Q: The target is Ypar14, from a super integron cassette of Pseudomonadota.

Target sequence: MLVWDETDVLTVLEVIPKTERDGIWHLYEVEKDGIKLVIHIYQYDGDVRFELINTINNATIFSMSILDCDGVLRKKDTTGEYLQFAPAKCFSHRYDGETTIPYGVRVMVNPSISIELYR

Starting minibinder sequence: RRVAEMNNENKTVRVDIDDDEITVTIRRKGRPDGEWVLDKNDEENEPTIKILKRAYYSVRDSGGYVEGDDDDQ

A: Every structure described here, and every gain, loss or lack of effect, is a computed prediction rather than a measurement.

Q: What does V13→H do in the binder's second strand?

A: The design ranks far lower than the starting sequence, which remains the parent. The valine only grazes target L10 and T11, and with histidine the binder cannot be placed reliably. A larger, more polar ring may fit poorly there, but there are no new contacts to check that against.

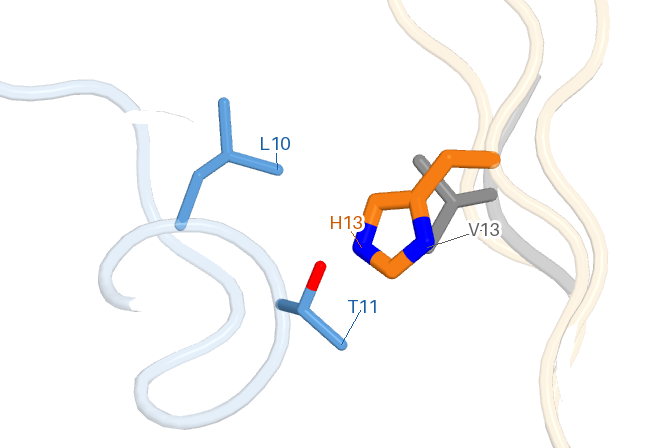
V13→H beside target L10 and T11, with the old side chain in gray, the new one in orange and target residues in blue. Only one of the repeated predictions is pictured each time, with dashes for its possible hydrogen bonds; the text follows the consensus of the predictions, so the two can differ.

Q: How about W36→I/I51→H, in the fourth strand and the helix?

A: The predicted effect is strongly negative. In the parent, binder W36 lies against target V15 and I16, while binder I51 rests on target E6, P17, T19 and H26. The variant has no dependable bound arrangement. Losing the broad aromatic surface could be responsible, as could putting a polar ring in the helix, and this design cannot separate them.

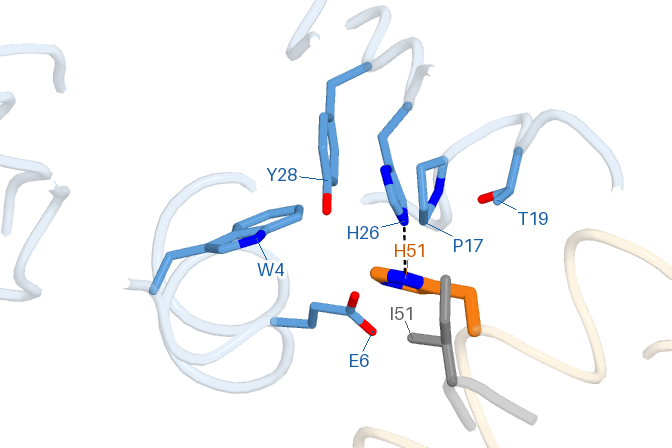
I51→H among target W4, E6, P17, T19, H26 and Y28.

Q: And P47→Q, early in the helix?

A: It ranks lower than the parent. The proline sits against the target loop at T19, E20 and R21, whereas the position of the glutamine variant is uncertain. A compact, rigid ring probably suits that loop better than a flexible amide, and it may also help start the helix.

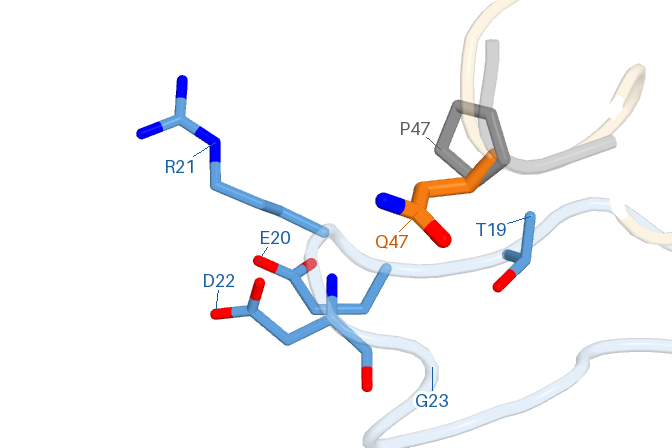
P47→Q next to target T19, E20, R21, D22 and G23.

Q: What happens with R31→Q/T48→I?

A: This pair is expected to reduce affinity. From a binder loop, R31 forms a salt bridge with target E14 and a hydrogen bond with target N110, though it also lies against the like-charged target K32. Binder T48, in the helix, just brushes target I16, P17 and T19. No trustworthy complex emerges for the variant. Glutamine has no charge to sustain the salt bridge, a plausible cost, but either change could contribute.

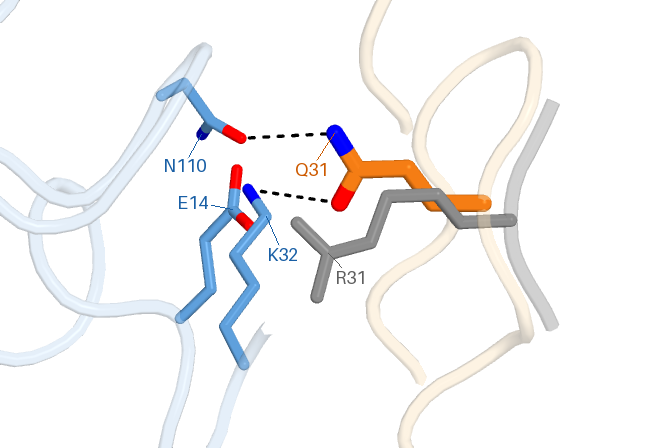
R31→Q with target E14, K32 and N110.

Q: What about I51→V?

A: The modelled interaction gets stronger, and this design becomes the parent. Isoleucine reaches target E6, P17, T19 and H26, while valine, one carbon smaller, keeps only E6 and T19. Since the design improves while touching less, the site may be tight, with the shorter side chain letting the helix settle more comfortably.

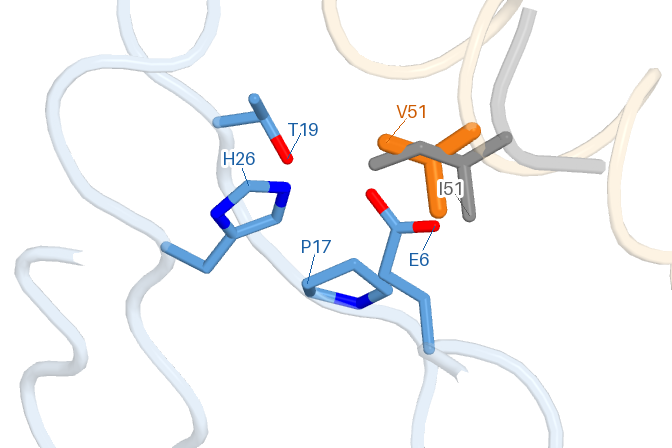
I51→V with target E6, P17, T19 and H26.

Q: At the same position, how does V51→Q fare?

A: It ranks far lower, so valine stays. Glutamine contacts target E6, P17 and H26 and makes hydrogen bonds to target T19, H26 and Y28, but binder A55 loses its contact with target T7. The longer side chain may nudge the helix away, and its hydrogen bonds may not repay the cost of taking an amide out of water. More contacts need not mean a better design.

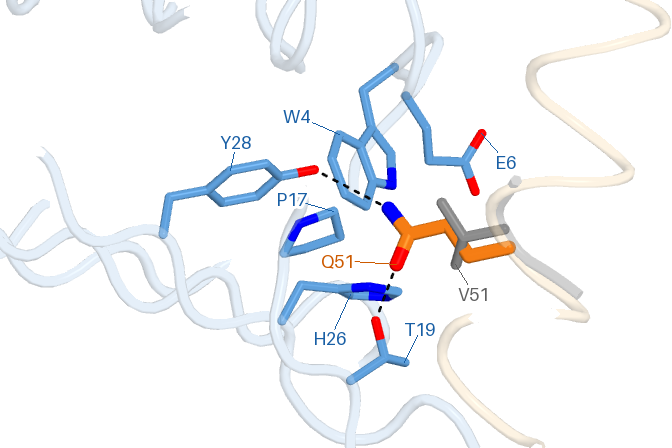
V51→Q surrounded by target W4, E6, P17, T19, H26 and Y28.

Q: What is the effect of G34→L in the fourth strand?

A: The predicted effect is positive, and L34 joins V51 in the parent. Glycine has no lasting contact with the target, whereas leucine leans on target E14. Other contacts appear too: binder V13 meets target T11, binder W36 reaches target E14, and binder T48 hydrogen-bonds to the backbone of target P17. Besides covering the carbon portion of the glutamate, leucine may steady a strand that glycine leaves flexible.

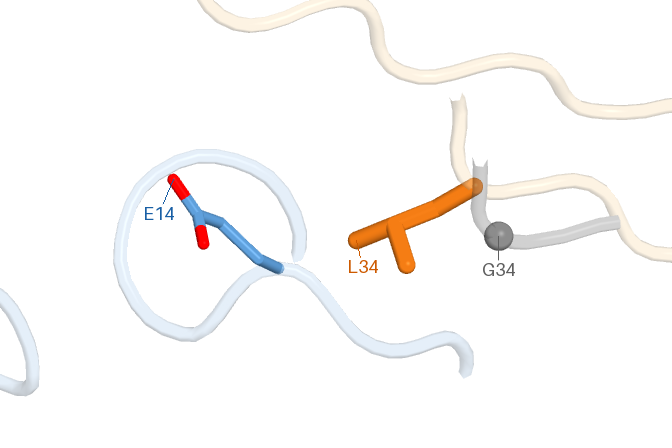
G34→L beside target E14.

Q: Further along that strand, what does W36→V do?

A: It is expected to reduce affinity sharply. The tryptophan spans target E14, V15 and I16, and with valine the prediction settles on no clear way of binding. Valine generally suits strands, so the likelier problem is that it is too small to cover this stretch of target loop.

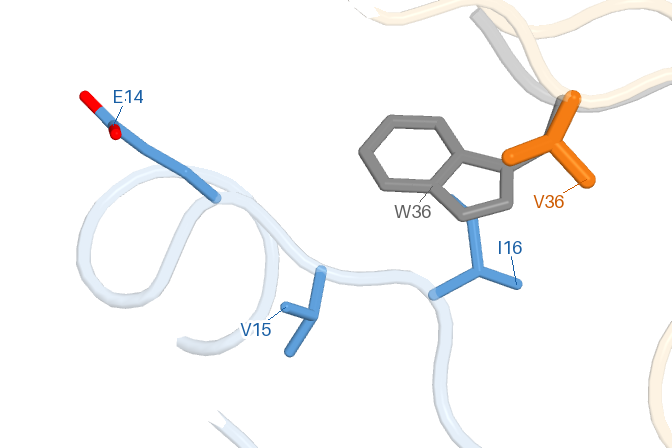
W36→V facing target E14, V15 and I16.

Q: And W36→A?

A: The modelled interaction gets much weaker, and the parent keeps its tryptophan. Alanine still touches target I16 but gives up target E14 and V15. This supports the inference that the position needs the breadth of the indole ring, and that being nonpolar is not enough.

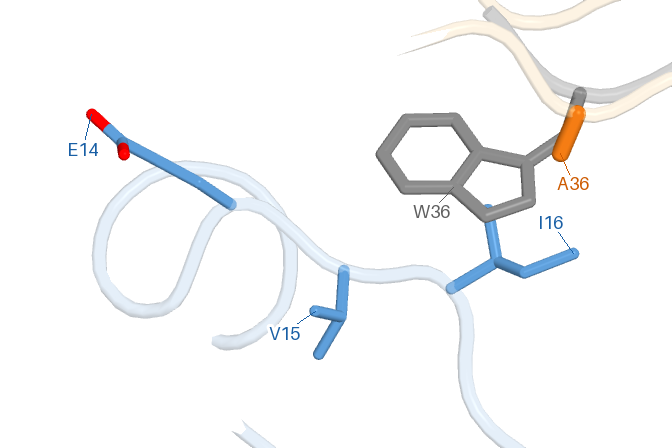
W36→A facing target E14, V15 and I16.

Q: How does M6→L, in the first strand, compare?

A: It ranks about level with the parent and is not carried forward. Methionine touches target T11, while leucine makes no consistent contact in this design. That methionine contact therefore seems to contribute little.

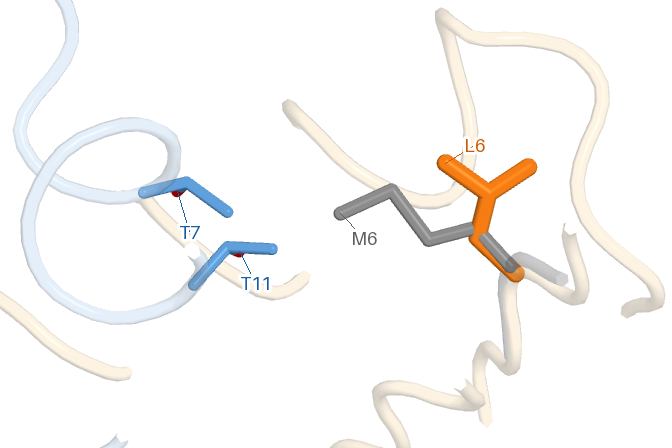
M6→L near target T7 and T11.

Q: What comes of L52→E in the helix?

A: The design ranks far below the parent. Leucine rests against target I16, as do binder V24, W36 and L38, forming a hydrophobic cluster. The glutamate variant cannot be positioned with confidence. Burying a charge in that cluster would probably be costly, both for the interface and for the binder's own fold.

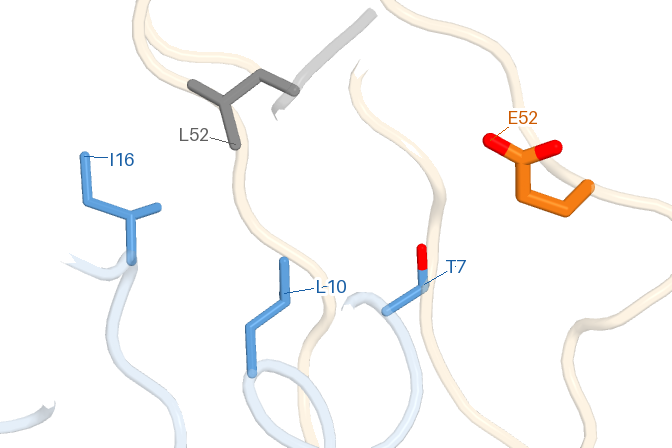
L52→E laid onto the parent's pose, with target T7, L10 and I16.

Q: What about V15→F/L38→F, in the binder's second and fourth strands?

A: Together they are expected to enhance affinity, and both enter the parent. Binder V15 has no regular partner on the target, but F15 reaches target L10. F38 keeps the contact that leucine makes with target I16. Meanwhile, binder L34 comes off target E14, binder T48 loses its hydrogen bond to target P17, and binder S58 leaves target T7. The larger rings may fill the hydrophobic part of the interface well enough to outweigh those losses, although neither can be credited alone.

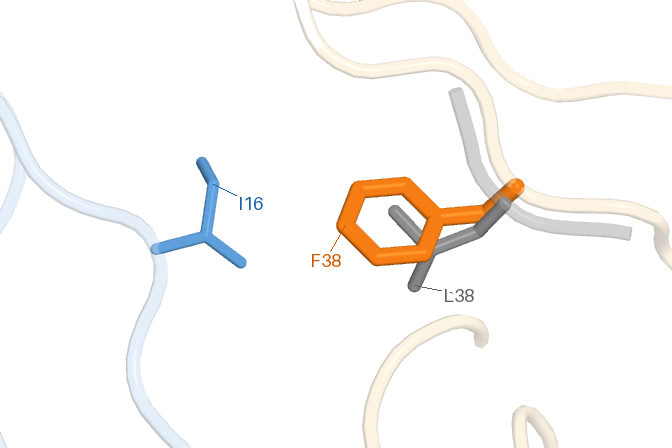
L38→F beside target I16.

Q: How does V24→M in the third strand turn out?

A: Its predicted effect is negative, so V24 is retained. Methionine keeps valine's contact with target I16 and adds target L10, and binder V51 picks up target P17. However, binder W36 loses target V15, and binder P47 loses target T19 and R21. Extra length here appears to shift the binder at the expense of contacts elsewhere.

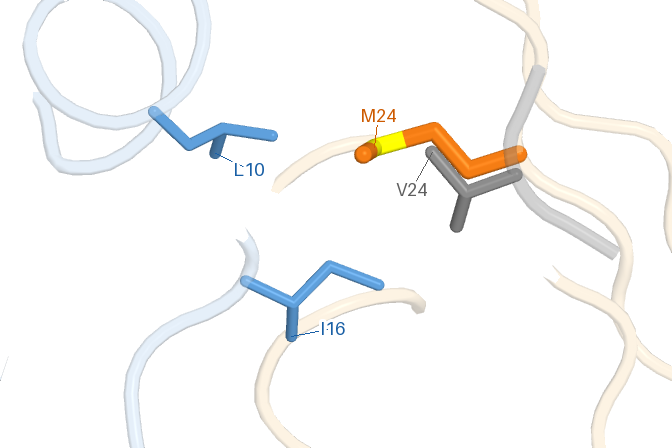
V24→M with target L10 and I16.

Q: What does M6→L/W36→R give?

A: It gives a much weaker modelled interaction. Here binder L6 touches target T11, as methionine does. Binder R36 keeps target I16 but lacks the tryptophan's contact with target V15. Because M6→L alone is neutral in an earlier parent, W36→R is the likelier cause. Arginine is long, but its charged, flexible side chain is probably a poor substitute for a broad ring against these nonpolar residues.

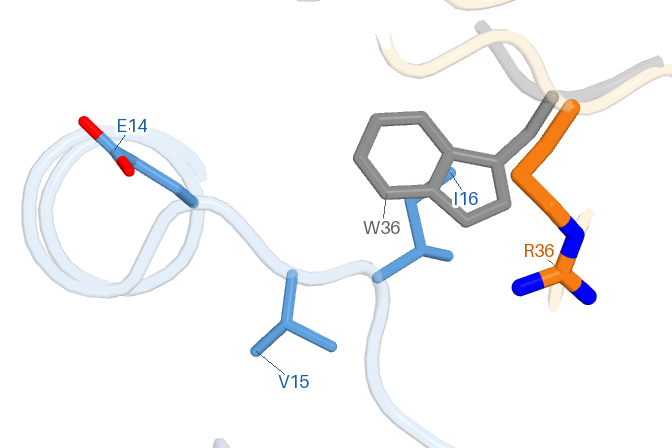
W36→R alongside target E14, V15 and I16.

Q: And S58→M, further along the helix?

A: That design ranks lower, and serine stays. In the current parent, binder S58 hydrogen-bonds to target D5. Methionine lies against D5 without that bond, and binder A55 loses touch with target T7. A small hydroxyl seems a better neighbor for the aspartate than a long nonpolar chain.

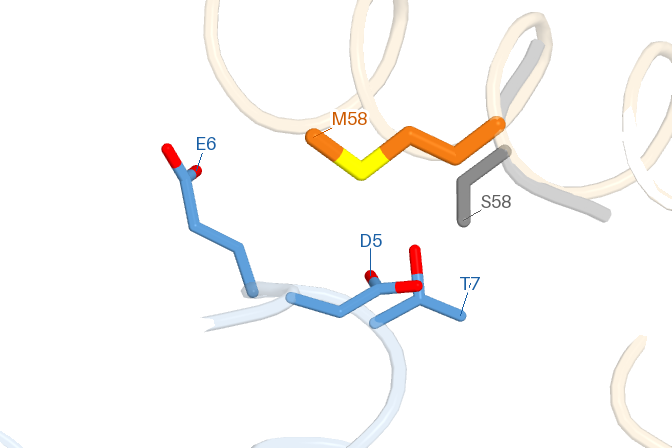
S58→M near target D5, E6 and T7.

Q: What happens with N8→E/I22→L, in the first and third strands?

A: The design ranks higher, and both changes are kept. Binder N8 only skims target R74, K76 and E81, whereas E8 forms salt bridges with R74 and K76, despite the like charge of E81 nearby. Binder M6 loses its contact with target T11. Neither isoleucine nor leucine at binder position 22 engages the target steadily. The charge pairing is the more visible explanation, but an effect of L22 within the binder cannot be excluded.

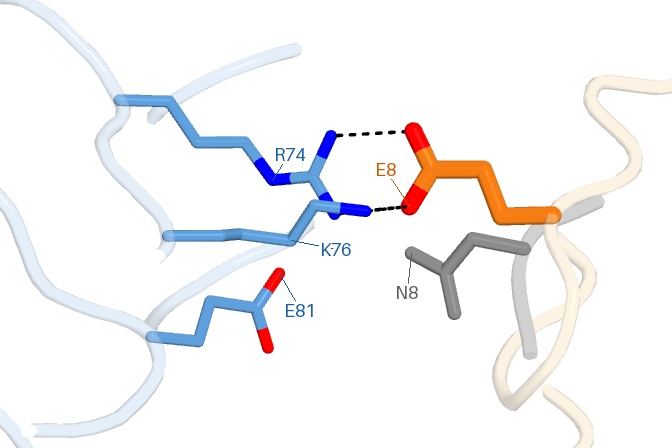
N8→E with target R74, K76 and E81.

Q: Which design is the best overall?

A: It is the one carrying N8→E/V15→F/I22→L/G34→L/L38→F/I51→V. It ranks far above the starting design, and its interface is predicted with confidence.

Its sequence is: RRVAEMNEENKTVRFDIDDDELTVTIRRKGRPDLEWVFDKNDEENEPTIKVLKRAYYSVRDSGGYVEGDDDDQ

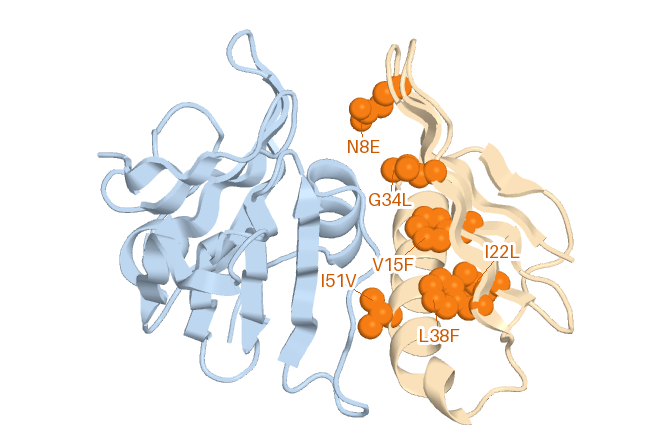
The whole final complex, with the target in pale blue, the binder in pale orange and side chains that differ from the start as orange spheres.

Q: So what does this target want from a binder?

A: The predictions favor a hydrophobic surface around target I16 and L10. Binder W36 covers target E14 to I16, and every design that replaces it ranks far lower. Binder V24, F38 and L52 also gather on I16, while F15 reaches L10, with the two phenylalanines supported only as a pair. Along the helix, compact side chains are favored: P47 against target T19 and R21, V51 against target E6 and T19, and S58 hydrogen-bonded to target D5. Leucine is preferred to glycine at binder position 34, though its direct contact does not persist.

Around this center, the best model pairs opposite charges. Binder K11, R28 and R31 meet target E14, binder R54 meets target E6, binder E46 meets target R21, and binder E8 meets target R74 and K76. None of these is changed in isolation, so their individual worth is uncertain.

The predictions disfavor a small or charged replacement for binder W36, glutamate at 52, histidine at 13, glutamine at 47 or 51, and methionine at 24 or 58. They favor added bulk only where there seems to be room, and a new contact is best judged together with what it displaces.